User: Which surface of this CBS domain-containing protein from Actinomycetota does the minibinder cover?

Target: MPFMLAAMATLGEVMTKDVLSVEPSDTIGEAAEKMTSHGVGAVVVSDFGRMIGIFTERDLMRAVAGRVHSSEARVREWMTPDPVTMTEDASVEEAGETMIERGFRHIPVVAGERAVGIVSIRDVAEWRLKER

Starting binder: QEEKEELLLDFLQFAIKQDEKAFKIQQIWLKNQKEEEEDDDDDDEDFDEFFEEDFNENMNEDDLQEYPDEYLESEEKFFKNRRKPF

Predicted structure:
């Protein structure tokens, strides 16, 4: 089964295509509400249609641990800027390896400067479980 | 190949635990923040109404401070071990 994992799955096939986004001027409370209500661990941060960052559950936990107020702290202050990205043609295996090597669980999938999806380690694992 | 698969499964297991922690913390944090915003909108000068005793019977301010730290500690511990081979 190992060769089918590398050959068959691309990020375009497994990624979450309904990209949730926020603006850098939005509050972290607004971002957290989107994450919670949609059951996702990350949202893209876009400025004029261009992805400039990702706001993740880890970023939110840092803010909560810092006791910031949700209506005063802004996404730009707490986001991960210039995240590692991949394209739709990249393999699921490559995404999983990158997450492990770089220490994160979400990768924005881009076409040019625009985010077209997000892939998570859960997406990677669900794909592998379906092949078993 | 087998070592890569085991590492990925360990990472998945860790990610599931962290997602569950984060979801719980986020829910409580957002609930507490919304309740404070409603009281602030009333512009109430009586600080007794801002007592979190009634609103924090399930979770208080100390719990919120401790649980995010545990989440962050787990992140650092997990990835420190993975970074050594690099």
């Amino acid at each position: 089964m190992p060769f089918m994992l590398a050959a068959m799955a691309t990020l375009g096939e497994v990624m979450t295509k309904d990209v949730l986004s926020v603006e850098p001027s939005d509050t972290i409370g607004e971002a957290a509400e989107k994450m919670t209500s949609h059951g996702v661990g990350a949202v893209v941060v876009s400025d004029f249609g261009r992805m400039i960052g990702i706001f993740t559950e880890r970023d939110l936990m840092r803010a909560v641990a810092g006791r910031v107020h949700s209506s005063e702290a802004r996404v730009r202050e707490w986001m991960t800027p210039d995240p590692v990205t991949m394209t739709e043609d990249a393999s699921v295996e490559e995404a999983g390896e990158t997450m492990i090597e770089r220490g994160f669980r979400h990768i924005p999938v881009v076409a040019g400067e625009r985010a077209v999806g997000i892939v998570s380690i859960r997406d990677v694992a669900e794909w592998r479980l379906k092949e078993r | 190949q087998e070592e890569k698969e085991e590492l990925l499964l360990d990472f998945l297991q860790f990610a599931i635990k962290q997602d569950e922690k984060a979801f719980k913390i986020q829910q409580i944090w957002l609930k507490n923040q919304k309740e404070e915003e409603e009281d602030d909108d009333d512009d109430d000068e009586d600080f007794d109404e801002f007592f979190e005793e009634d609103f924090n019977e399930n979770m208080n301010e100390d719990d919120l401070q401790e649980y995010p730290d545990e989440y962050l500690e787990s992140e650092e511990k997990f990835f420190k071990n993975r970074r050594k081979p690099f």

Advisor: It covers a mostly helical surface, including the target's Ile28 to Thr36, Glu57 to Ser70, Glu93 to Arg105 and Ile121 to Arg132. All structures and binding effects here are computed and would need testing in the laboratory.

User: What happens with F11Y/Q65S in the binder?

Advisor: Phe11 sits in the first helix and Gln65 in the second, with unknown contacts because the starting design has no reliable placement. The mutant is predicted to stabilize the complex and becomes the running best. Tyr11 packs against the target's Met99, Ile100, Phe104, Arg105 and Ile121 and hydrogen-bonds to the backbone of Met99 and Phe104, while Ser65 hydrogen-bonds to Arg67. These bonds may fix the binder's position, though neither mutation can be credited alone.

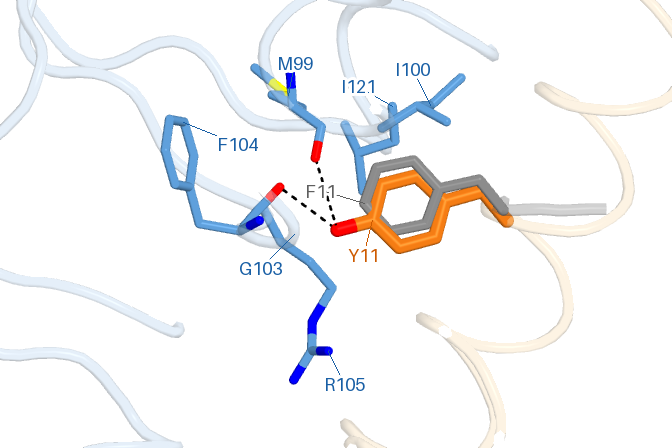
F11Y, with the old side chain in gray, the new one in orange, and target residues including Met99, Phe104 and Arg105 in blue. In every panel, a dashed line is a polar contact in that particular model; a bond that most other predictions lack is treated as absent in the text.

User: What about L8F?

Advisor: Leu8, in the first helix, rests on the target's Ile100, Ile121, Val124 and Arg128. The mutation is expected to enhance affinity and is carried forward. Phe8 keeps those partners and adds Ala125, so the ring probably fills this largely hydrophobic patch better. That appears to outweigh losses elsewhere, including binder Asp62's salt bridge to Arg67.

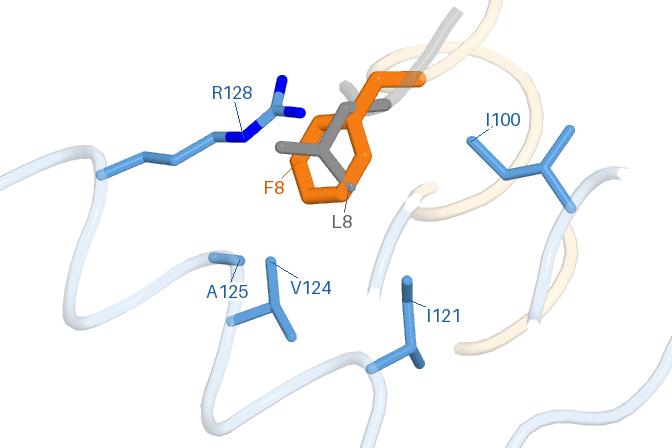
L8F beside the target's Ile100, Ile121, Val124, Ala125 and Arg128.

User: And F79Q?

Advisor: Phe79, in the second helix, lies against the target's Gly103. Glutamine is predicted to destabilize the complex severely, leaving no dependable binding mode, so Phe79 stays. Glycine leaves its backbone exposed, and a flat ring plausibly covers it better than a flexible polar chain.

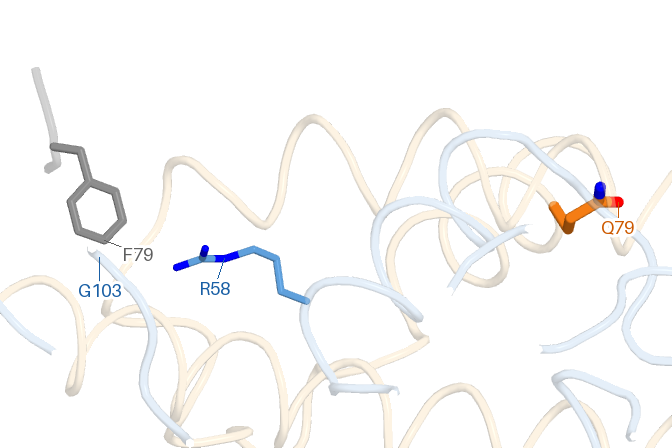
F79Q overlaid on the earlier pose, near the target's Arg58 and Gly103.

User: How does Q26K fare?

Advisor: Gln26, in the first helix, hydrogen-bonds to the target's Thr36 and touches Leu60 and Met61. Lysine is predicted to stabilize the complex, giving a new running best. It keeps Thr36 and Leu60, trades Met61 for Ala32, and forms a salt bridge with Glu57. The added charge pairing is the likely gain.

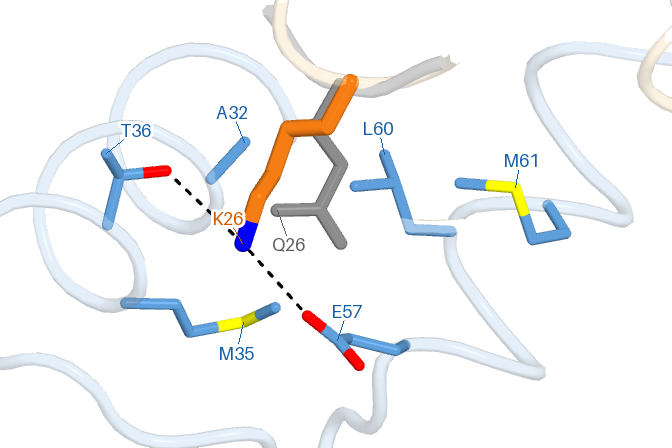
Q26K among the target's Ala32, Thr36, Glu57, Leu60 and Met61.

User: What does F14H/E75D do?

Advisor: Phe14, in the first helix, only grazes the target's Arg105, while Glu75, in the second, forms salt bridges with Arg58 and Arg105. The pair is expected to reduce affinity sharply and is dropped. No clear pose emerges. Aspartate may be too short to bridge the arginines, but histidine could also be responsible.

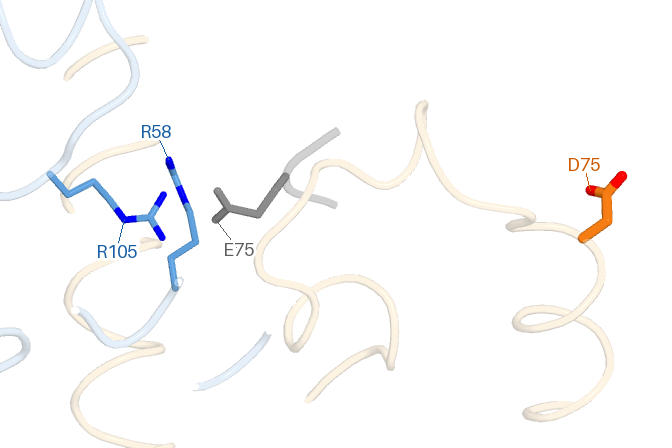
E75D placed on the earlier pose, with the target's Arg58 and Arg105.

User: What about D19K?

Advisor: Asp19, in the first helix, pairs with the target's Arg122 but also lies near the like-charged Glu57. Reversing its charge is predicted to destabilize the complex greatly, so Asp19 remains. The binder has no settled placement, suggesting that attraction to Arg122 matters more than relieving repulsion from Glu57.

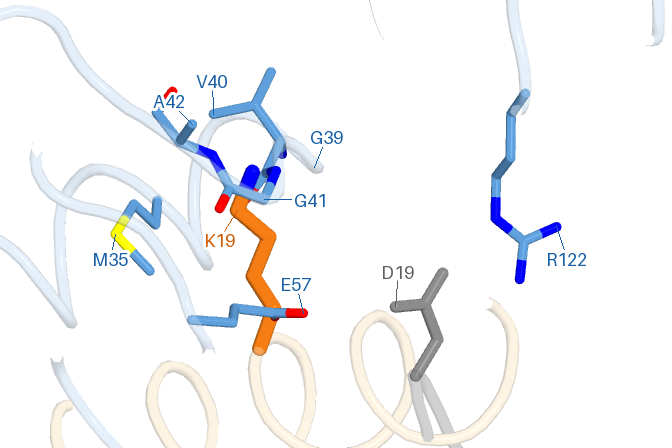
D19K overlaid on the earlier pose, near the target's Val40, Glu57 and Arg122.

User: And E75D/R82F?

Advisor: Glu75 bridges the target's Arg58 and Arg105, and Arg82, in the binder's tail, hydrogen-bonds to the backbone of Ile100. This mutant is expected to reduce affinity steeply and is discarded, with no trustworthy pose. Its shared E75D casts suspicion on the shorter acid, but phenylalanine also cannot make arginine's side-chain hydrogen bond, so the cause stays open.

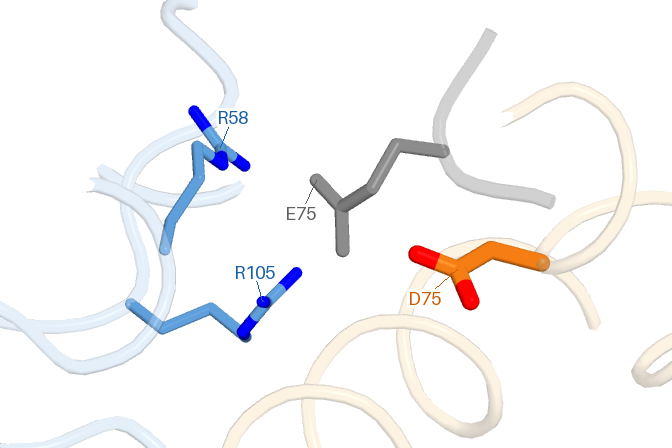
E75D set on the earlier pose, beside the target's Arg58 and Arg105.

User: How about D19N/P85Q?

Advisor: Asp19 pairs with the target's Arg122, and Pro85, in the tail, rests on Glu101. Together the mutations are predicted to destabilize the complex badly, and neither is kept. The binder's position becomes uncertain. Asparagine preserves aspartate's shape without its charge, which fits a need for the salt bridge, although P85Q may contribute.

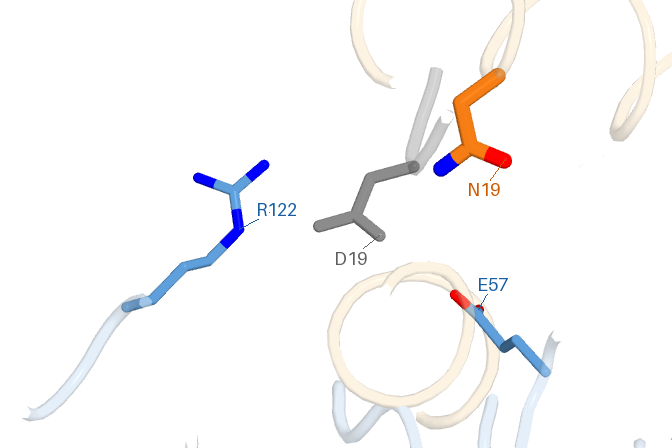
D19N superimposed on the earlier pose, with the target's Glu57 and Arg122.

User: What happens with I16E?

Advisor: Ile16, in the first helix, just brushes the target's Arg122. Glutamate is expected to reduce affinity drastically, so the running best stands. No reliable pose remains, even though an acid might seem to suit a nearby arginine. So faint an original contact does not explain the loss.

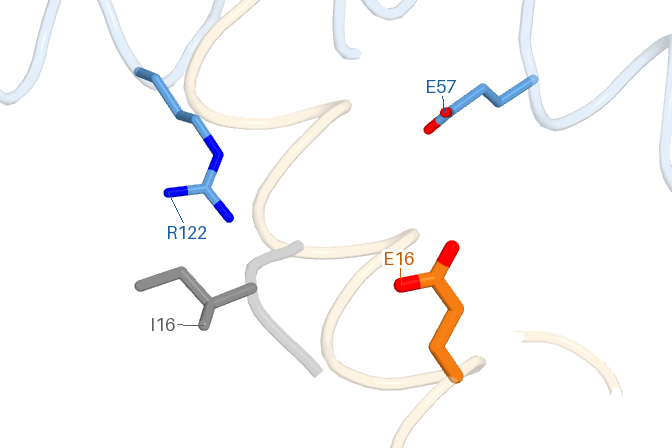
I16E laid over the earlier pose, near the target's Glu57 and Arg122.

User: And F8Q?

Advisor: Phe8 covers the target's Ile100, Ile121, Val124, Ala125 and Arg128. Glutamine is predicted to destabilize the complex and is not adopted. It still touches Ile100 and Arg128 and hydrogen-bonds to the latter, but loses the rest of the patch. That bond apparently cannot replace the hydrophobic packing.

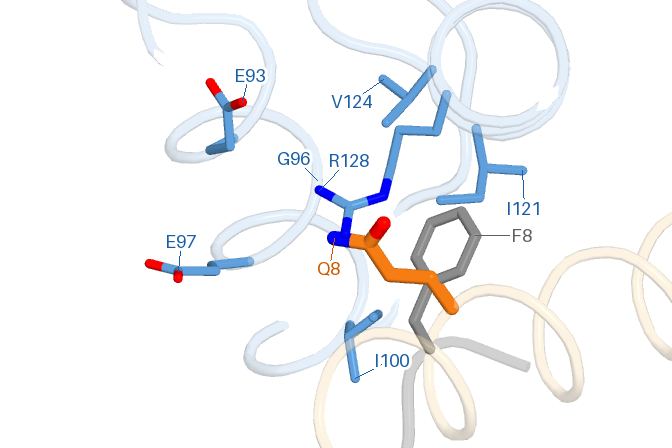
F8Q with the target's Ile100, Ile121, Val124 and Arg128.

User: What does Y71W/F86H do?

Advisor: Tyr71, in the second helix, lies against the target's Arg58 and Met61 and hydrogen-bonds to Arg105. The terminal Phe86 has no lasting contact. Predicted affinity is essentially unchanged, and the running best is retained. Trp71 keeps the packing without the hydrogen bond, and His86 stays free. Elsewhere, binder Leu12 and Ala15 gain Ile121 and Gln27 bonds to Thr36, while Glu5 loses its salt bridge to Arg128. These shifts may cancel.

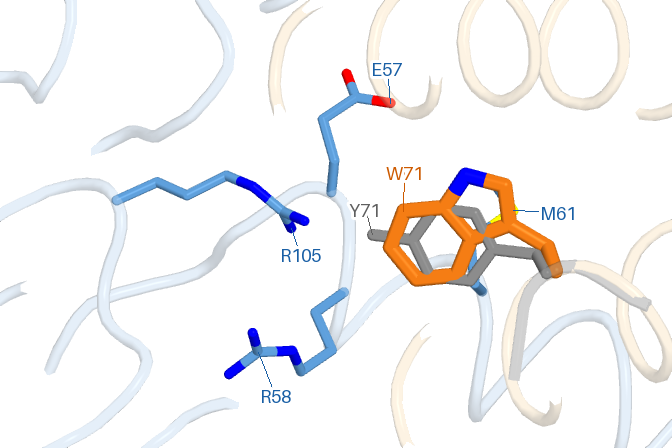
Y71W next to the target's Arg58, Met61 and Arg105.

User: What about L7G/F8G?

Advisor: In the first helix, Leu7 skims the target's Ile100 and Phe8 fills the adjoining hydrophobic patch. The mutant is predicted to destabilize the complex heavily and is set aside, with no definite pose. Losing the ring probably hurts, and consecutive glycines may also loosen the helix.

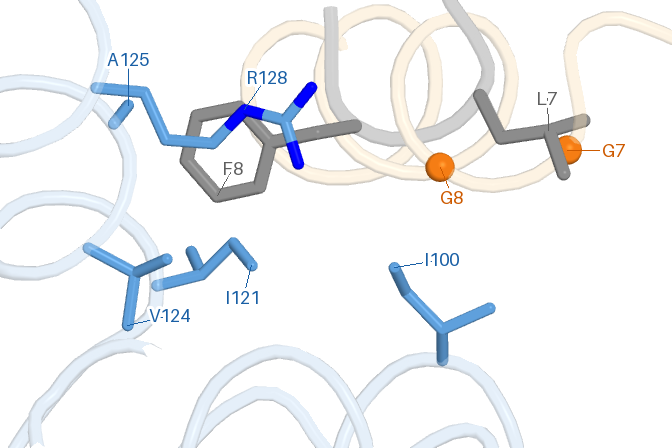
L7G/F8G by the target's Ile100, Ile121, Val124, Ala125 and Arg128.

User: And L7R/D19I?

Advisor: Leu7 makes marginal contact with the target's Ile100, and Asp19 pairs with Arg122. These mutations are expected to reduce affinity greatly and are not kept. The placement is unresolved. Every replacement of Asp19 so far removes its negative charge, a plausible common cause, though L7R's effect cannot be separated.

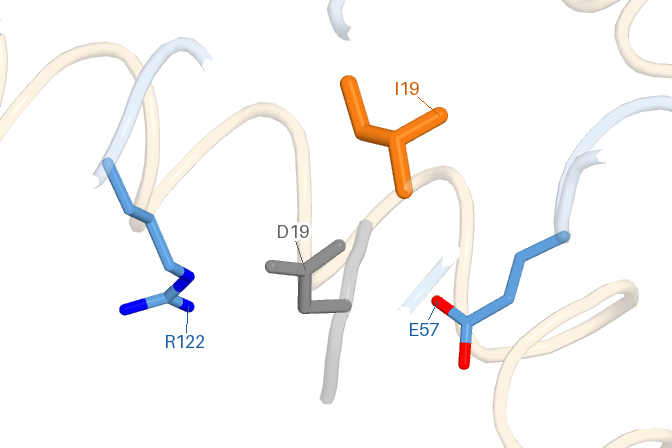
D19I overlaid on the earlier pose, with the target's Glu57 and Arg122.

User: How does L12Y fare?

Advisor: Leu12, in the first helix, sits on the target's Ala125. Tyrosine is expected to reduce affinity, so leucine stays. Tyr12 additionally reaches Ile121 and Arg122, but the binder loses Glu5's salt bridge to Arg128, Ala22's contact with Met61 and Lys26's hydrogen bond to Thr36. The bulky ring may nudge the whole helix out of position.

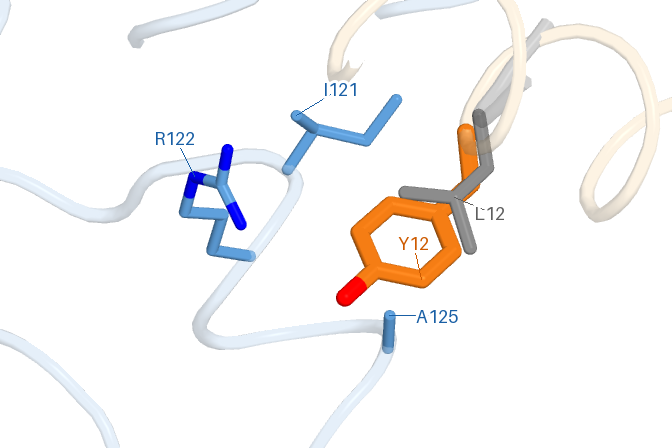
L12Y against the target's Ile121, Arg122 and Ala125.

User: What about I16A?

Advisor: Ile16 has only its light contact with the target's Arg122. Alanine is predicted to destabilize the complex severely and is rejected, leaving no convincing pose. Since glutamate fares similarly, a large hydrophobic side chain here may support the binder's own structure, but the target contacts cannot establish that.

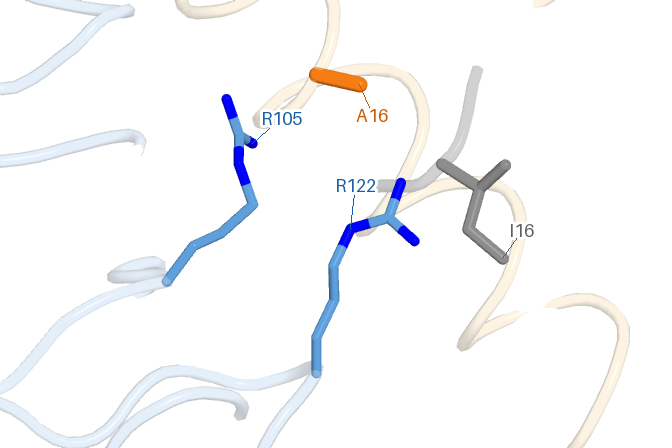
I16A placed on the earlier pose, near the target's Arg105 and Arg122.

User: And F47Y/P68A?

Advisor: Phe47, in the loop between the helices, has no persistent target contact, while Pro68, in the second helix, touches the target's Val64 and Ala65. This mutant is expected to enhance affinity substantially and becomes the running best. Tyr47 remains free of steady contacts, and Ala68 adds Met61. Removing proline may let the helix form and seat better, though neither mutation is isolated. Binder Leu12 and Ala15 gain Ile121 and Gln27 bonds to Thr36, but Y71W/F86H shows the same gains without a net benefit.

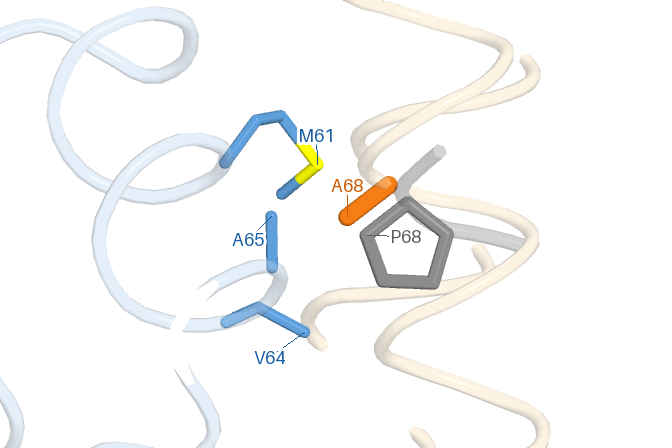
P68A beside the target's Met61, Val64 and Ala65.

User: Which design is best overall, and what does this target want?

Advisor: The best carries L8F/F11Y/Q26K/F47Y/Q65S/P68A. It has a confidently modelled interface and is predicted to stabilize the complex far beyond the starting design.

Its sequence is: QEEKEELFLDYLQFAIKQDEKAFKIKQIWLKNQKEEEEDDDDDDEDYDEFFEEDFNENMNEDDLSEYADEYLESEEKFFKNRRKPF

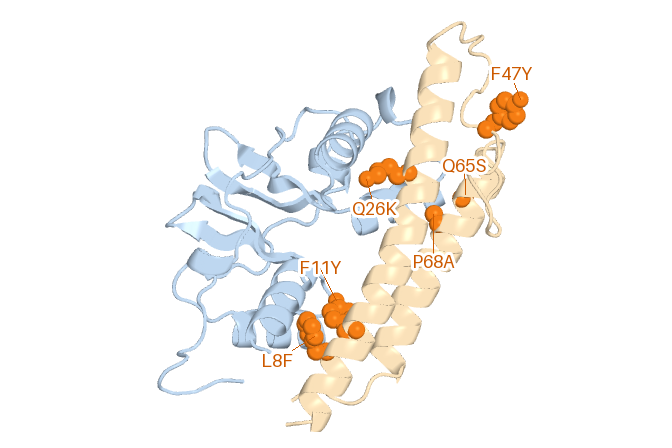
The final complex, with the target pale blue, the binder pale orange, and side chains that differ from the start as orange spheres.

The predictions favor an aromatic ring at binder position 8, over the target's Ile100, Ile121 and Val124, and another at 79, against Gly103. They also favor an acid at 19 for Arg122, lysine at 26 for Glu57, isoleucine at 16 and leucine at 12.

Support is less direct for Tyr11 bonding to the target's backbone, Ser65 near Arg67, Ala68 against Met61, Val64 and Ala65, and Glu75 bridging Arg58 and Arg105, because each changes only alongside another mutation. Position 71 appears to accept tyrosine or tryptophan.

The predictions argue against swapping Phe8 or Phe79 for a polar side chain, removing Asp19's negative charge, crowding position 12, or treating Ile16 as dispensable because it makes so little contact with the target.